# Mutating a minibinder against a bacterial carrier domain

The target is a bacterial carrier domain-containing protein, and the sequence used may be one domain of it.

Target sequence: MNDLRQKITVQFHETLDATDSKLLVDELKDDTVLLDSGLDSLGFAILVARLEEELEFDPFVEMEDAVYPVTFGDFIAIYERREAQE

Starting binder, 92 residues: SLEEAKEISKEAEELIKKGDYPIFVEFIKAVLKVKGNLNVLRQAIIMFLSSAGIKSSSEFESLRKEVEESEELSEETKEAVLEVLDEVEKNN

Folding the sequences together gives this model.
């Protein structure tokens, strides 16, 4: 069990609720395309802000290259890579 | 406020679909108020353009014009936005 993955998954659902959005797939999975998930553009920014509050780091600030996560798995990997570098 | 940002984002999608491109700068400002990070902004723009169905060269040119003409956005922000607009248009 990955505590970071669970925190991200829970916050994703909470952010959908906070933005009055609904998950558009039966289950959020690593191969879920973010554009098809129900998370809107502002929701994405809110999710990252809330995760920074909870995790005390923001991997998007620290990246040197532009990275465009396509799937939920891509999004999680950005956080996992940053945590591993601690 | 978060509630103000939510209303701007919802309004911006509706207005962009109708060709009211000046609202794009207000959307950018709303995202930056929530999270002042250019990498987050790039992703938010990708998602916004997809949701709004922006596809034509004339639409992208109108959005570029609004960004280039803005006196409110920093040069760093403009560069990031113009880069993502080019990337999205290329991948159409």
């Amino acid at each position: 069990m990955n505590d970071l993955r669970q925190k991200i998954t829970v916050q994703f659902h909470e952010t959908l609720d906070a933005t009055d959005s609904k998950l558009l797939v039966d289950e959020l999975k690593d191969d879920t395309v973010l554009l098809d998930s129900g998370l809107d553009s502002l929701g994405f920014a809110i999710l990252v802000a809330r995760l920074e509050e909870e995790l005390e780091f923001d991997p998007f600030v620290e990246m040197e290259d532009a990275v465009y996560p396509v799937t939920f798995g891509d999004f999680i990997a950005i956080y996992e890579r940053r945590e591993a570098q601690e | 406020s978060l509630e103000e940002a939510k209303e701007i984002s919802k309004e911006a999608e509706e207005l962009i679909k109708k060709g009211d491109y000046p609202i794009f700068v207000e959307f950018i400002k709303a995202v930056l108020k929530v999270k002042g990070n250019l990498n987050v902004l790039r992703q938010a723009i990708i998602m916004f353009l997809s949701s709004a169905g922006i596809k034509s060269s004339s639409e992208f040119e109108s959005l570029r014009k609004e960004v280039e003409e803005s006196e409110e956005l920093s040069e760093e922000t403009k560069e990031a936005v113009l880069e993502v607009l080019d990337e999205v248009e290329k991948n159409n």

The target's site includes the hydrophobic helix residues L35, L42, F44, A45, I46, V48 and F60, the acidic E52 and D58, a loop carrying A66, Y68 and P69, and a polar stretch from T19 to S21. The binder faces it with three helices and the loop between helices 2 and 3. All structures and binding outcomes here are computed predictions, not measurements.

Each candidate is compared with the current lead, which at first is the starting binder.

## 1. What does K10R do in helix 1?

K10R is predicted to be harmless but brings no gain, so it is not kept. Lysine has no steady target contact, while arginine hydrogen-bonds to the backbone of target T19. That bond alone appears to add little.

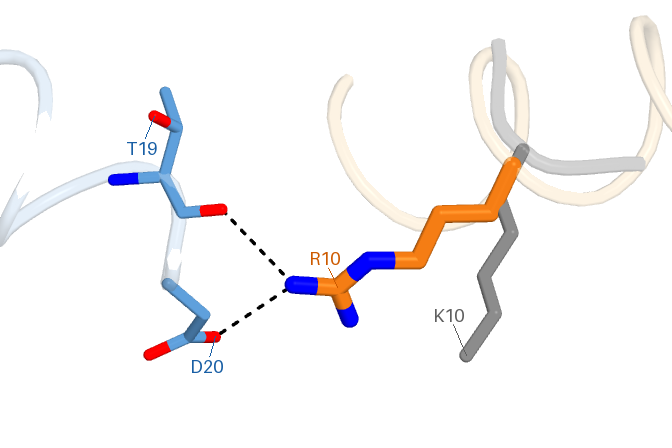
K10R beside target T19 and D20, with the old side chain gray, the new one orange and target residues blue. The close-ups each come from a single predicted structure, whose polar contacts are dashed; the text follows the consensus of the predictions, so the two can differ.

## 2. How does N37L/F48N fare?

It scores far below the current lead. Binder loop residue N37 ordinarily hydrogen-bonds to the backbone of target F60 and rests against F60 and V61, while binder F48 in helix 3 only grazes target S41. The candidate cannot be placed reliably on the target, so neither mutation can be singled out.

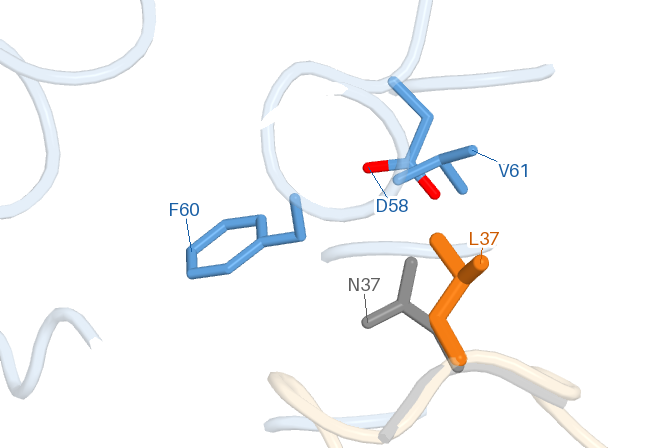
N37L, laid onto the earlier design's pose, near target D58, F60 and V61.

## 3. What follows from Q43I/S51Q in helix 3?

Predicted binding is stronger, and this candidate becomes the current lead. Binder I43 gives up glutamine's hydrogen bond to the backbone of target P69, but keeps contact with F44 and P69 and adds F60 and Y68. Where serine had no steady partner, binder Q51 meets target L35 and hydrogen-bonds to the backbone of L39. Isoleucine plausibly suits the aromatic patch, although either mutation could supply the gain.

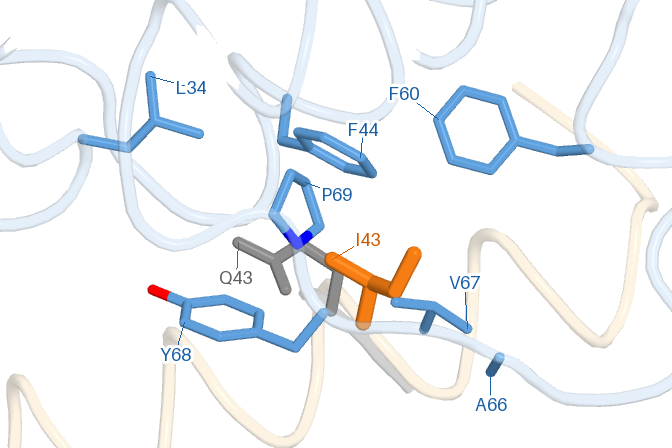
Q43I among target F44, F60, Y68 and P69.

## 4. Does A5L in helix 1 make a difference?

The candidate scores level with the current lead and is set aside. Alanine sits against target L42, which the larger leucine only brushes. Binder V34 loses target L42, and binder L2 trades target I46 for A18, so the bulk seems merely to rearrange contacts.

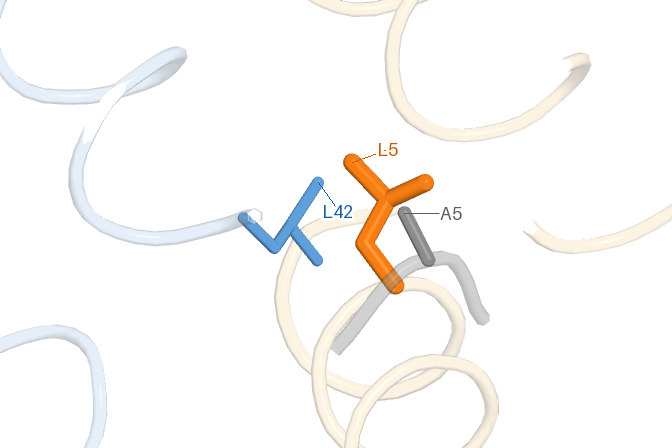
A5L next to target L42.

## 5. What happens with N39D/R42E/A44L in helix 3?

Predicted binding is far weaker. In the current lead, binder N39 hydrogen-bonds to the backbone of target F60 and M63, binder R42 grazes target A66, and binder A44 lies against target S41. No dependable pose emerges for the candidate. Two new negative charges may be repelled by this acidic target, or leucine may not fit.

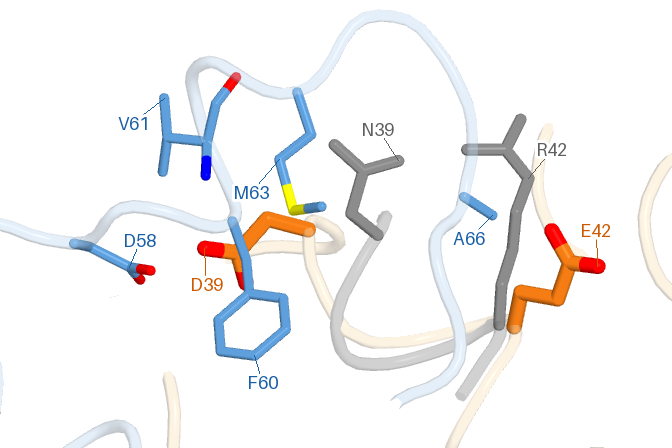
N39D and R42E with target D58, F60, M63 and A66.

## 6. How does M47F in helix 3 compare?

M47F is predicted to be harmful. Phenylalanine keeps methionine's contacts with target L35, S41, F44 and Y68 and adds L34, but binder N39 loses target A66. A rigid ring may fit this surface less well than a flexible chain, even while touching more of it.

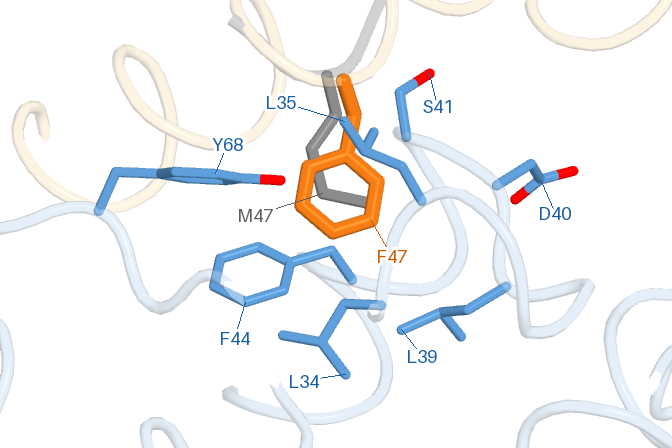
M47F among target L34, L35, S41, F44 and Y68.

## 7. Where does V40L/R42L in helix 3 land?

It lands below the current lead. Binder V40 nestles against target F44, A45, V48 and F60, and leucine there loses F60. Binder L42 meets target A66 more fully than arginine does, but binder V34 and A44 lose target L42 and S41, respectively. The pair may disturb how the helices sit.

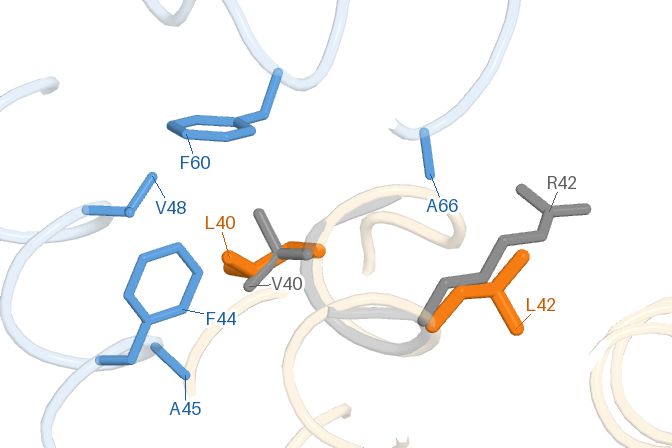
V40L and R42L with target F44, A45, V48, F60 and A66.

## 8. What is the effect of V34L/N39Y?

The pair is predicted to be very harmful. In helix 2, binder L34 keeps valine's contacts with target A45 and I46 but loses L42. Binder Y39 hydrogen-bonds to the target backbone at M63 and E64 instead of F60 and M63, and no longer rests on F60 or A66. Binder M47 also loses target Y68, suggesting that the added bulk unsettles helix 3.

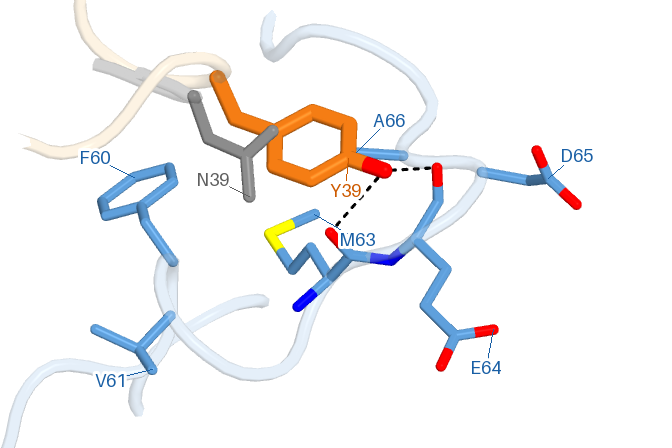
N39Y near target F60, M63, E64 and A66.

## 9. What does V40L do alone?

Predicted binding is weaker. Leucine again retains target F44, A45 and V48 while losing F60, and binder A44 again parts from target S41. V40L is therefore costly even without R42L, probably because this space matches the compact shape of valine.

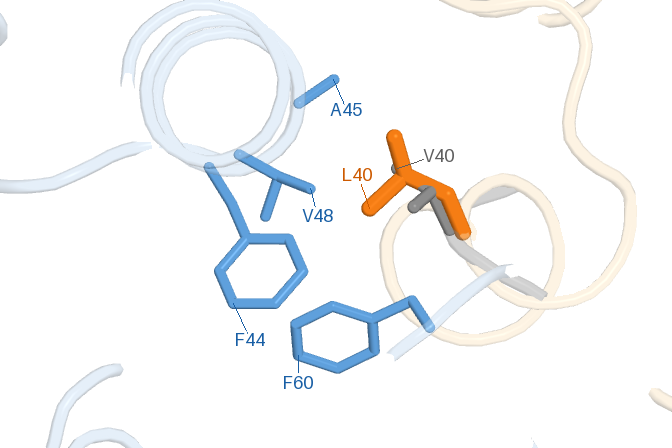
V40L facing target F44, A45, V48 and F60.

## 10. How does F48N fare by itself?

F48N scores below the current lead. Both side chains only skim target S41, so the contacts do not explain the result. Phenylalanine may instead support the binder's own fold.

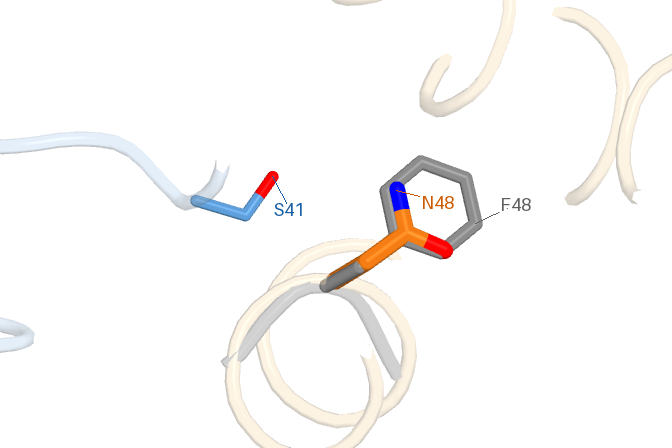
F48N near target S41.

## 11. What comes of V40N/A44S/S50W in helix 3?

This candidate scores far below the current lead. Binder N40 keeps only target V48 of valine's partners. Binder S44 hydrogen-bonds to the backbone of target S41, which alanine simply touched, and binder W50 meets target L35 as serine did. A polar amide on a hydrophobic patch is a likely cost, though it is not tested alone.

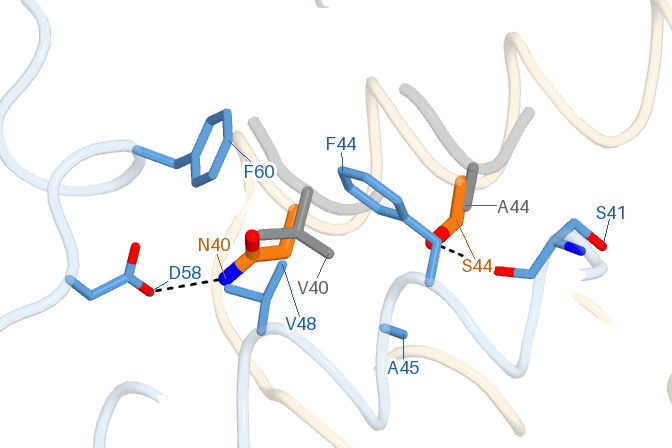
V40N and A44S with target S41, F44, A45, V48 and F60.

## 12. How does the binder respond to L2I/K6R/K35F?

Its predicted binding is much weaker. In helix 1, binder I2 still touches target I46, and binder R6 keeps target T19 and L42 while its backbone partner switches from A18 to T19. In the loop, binder F35 exchanges lysine's salt bridges to target E52 and D58 for contacts with L42, A45 and I46, and the binder shifts position. The lost charge pairing is a plausible cause, but the mutations are not separated.

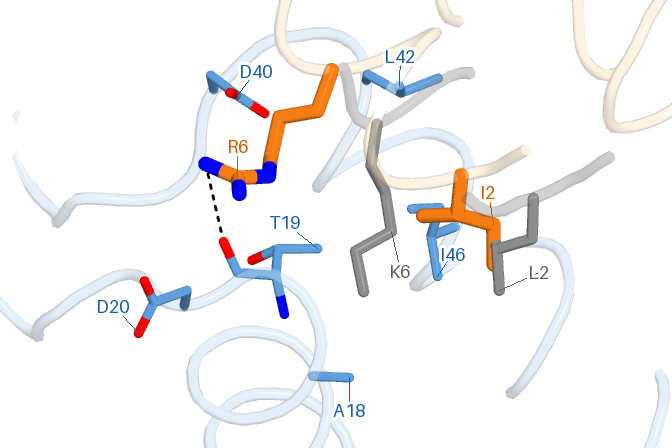
K6R and L2I near target A18, T19, L42 and I46.

## 13. What does L2E/V40E/F48M change?

The combination is predicted to be very harmful. Binder E2 nearly loses target I46, while binder M48 grazes target S41 as before. Binder E40 loses target F44 and A45 and brings its negative charge close to target D58. Repulsion and poorer hydrophobic packing probably both contribute.

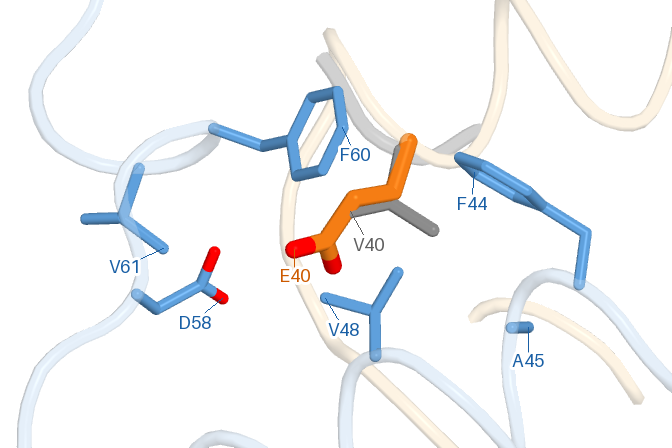
V40E with target F44, A45, V48, D58 and F60.

## 14. What happens with M47V?

Predicted binding is far weaker. Valine touches target L35, D40 and S41 but lacks methionine's contacts with F44 and Y68, and binder A44 loses target S41. Together with M47F, this suggests that the position needs both reach and flexibility.

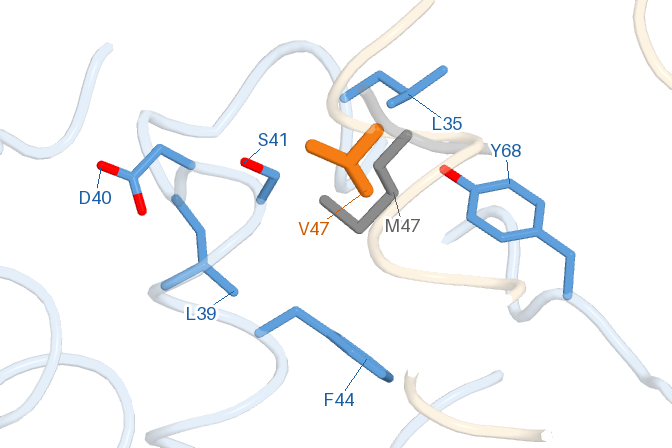
M47V among target L35, D40, S41, F44 and Y68.

## 15. Does R42K in helix 3 make a difference?

R42K is predicted to be helpful and joins Q43I/S51Q in the current lead. Arginine hardly reaches target A66, whereas lysine settles against it. The slimmer side chain may fit the target loop better while preserving the positive charge.

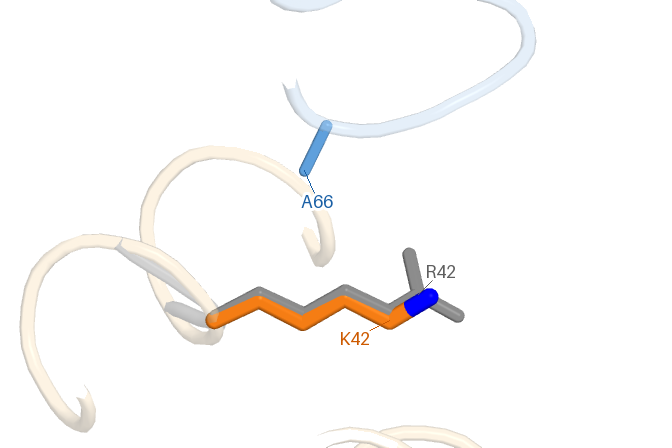
R42K next to target A66.

## 16. How does V40L/I46T in helix 3 compare?

It scores below the current lead. Binder L40 once more loses target F60, and binder T46 lacks isoleucine's contact with target Y68. Binder N39 and A44 also lose packing against target F60 and S41, respectively. Since V40L is already predicted to be harmful alone, the share due to I46T is unclear.

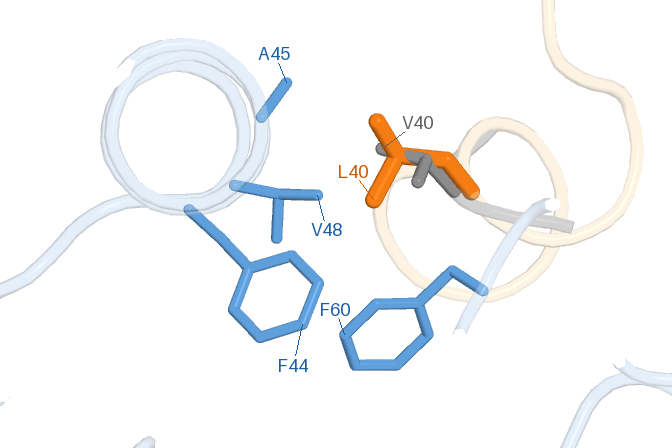
V40L beside target F44, A45, V48 and F60.

## 17. What follows from N39D/I43L?

Predicted binding becomes much weaker. Binder L43 retains isoleucine's partners, target F44, F60, Y68 and P69. Binder D39, however, loses the hydrogen bonds to the backbone of target F60 and M63, and binder K42 leaves target A66. Unlike asparagine, charged aspartate cannot donate a side-chain hydrogen bond, which makes N39D the likelier cause without clearing I43L.

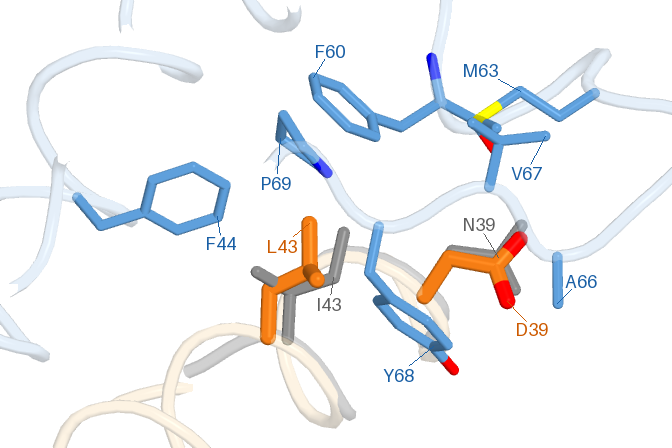
I43L and N39D with target F44, F60, M63, Y68 and P69.

## 18. Where does K35W/N39D land?

It falls far below the current lead. No trustworthy placement is found, so its contacts are unknown. The mutations remove the lysine that pairs with target E52 and D58 and the amide that bonds to the backbone of target F60 and M63, and either loss could matter.

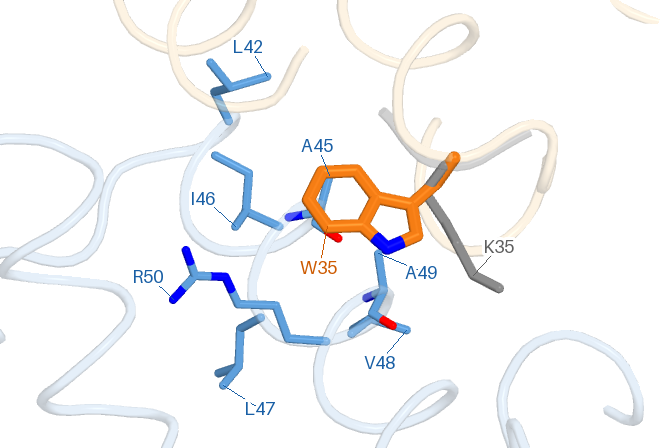
K35W, laid onto the earlier design's pose, near target A45, I46, V48 and A49.

## 19. What is the effect of A5L/K6V/K10R in helix 1?

The candidate scores above the current lead and replaces it. Binder L5 only brushes target L42. Binder V6 stays against target T19 and L42, giving up lysine's hydrogen bond to the A18 backbone and its salt bridge with D20. Binder R10, where lysine had no steady partner, hydrogen-bonds to target S21 and the backbone of T19 and D20.

A5L and K10R were each neutral in earlier leads. Shortening residue 6 may give arginine room, but K6V is never tested alone.

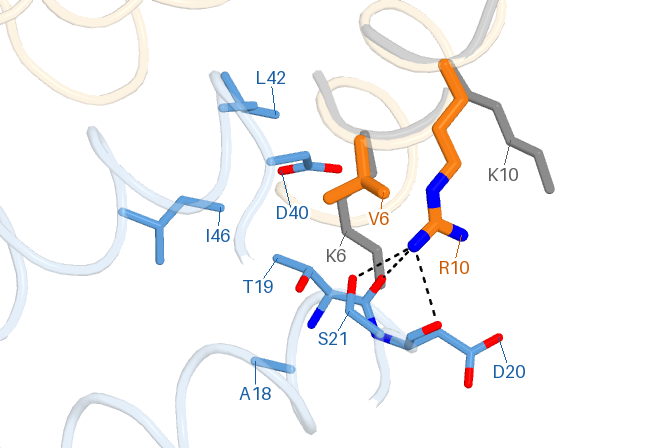
K6V and K10R with target A18, T19, D20, S21 and L42.

## What this target wants from a binder

The best design carries A5L/K6V/K10R/R42K/Q43I/S51Q. It scores far above the starting binder, and its interface is predicted with confidence.

Final sequence: SLEELVEISREAEELIKKGDYPIFVEFIKAVLKVKGNLNVLKIAIIMFLSQAGIKSSSEFESLRKEVEESEELSEETKEAVLEVLDEVEKNN

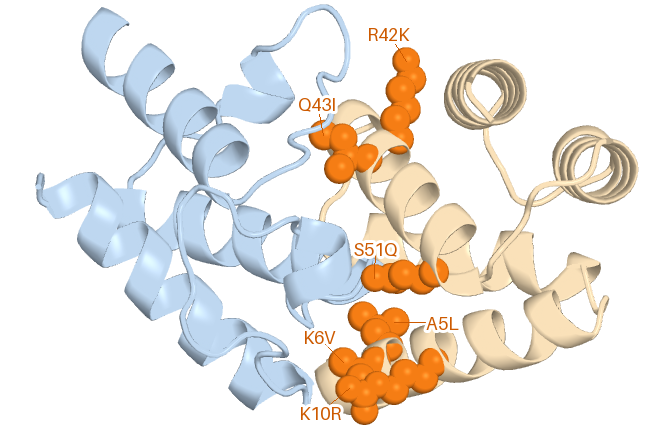
The whole final complex, with the target pale blue, the binder pale orange and side chains that differ from the start as orange spheres.

The predictions favor a closely fitted hydrophobic face on binder helix 3. That means compact valine at 40 against target F44, A45, V48 and F60, and long, flexible methionine at 47 reaching target F44 and Y68. Binder I43 on the aromatic patch and Q51 at the backbone of target L39 are favored as a pair.

Around this core, they favor lysine over arginine at binder position 42, and retaining binder N39 for backbone hydrogen bonds and K35 for salt bridges, although those two change only alongside other mutations. In helix 1, binder L5, V6 and R10 are favored together, with arginine bonding to the target's polar stretch.

The predictions disfavor lengthening binder V40, making M47 short or aromatic, and replacing F48 with asparagine. Every combination that puts an acidic residue at binder position 39 or 40 is predicted to bind far more weakly, so negative charge there is best avoided.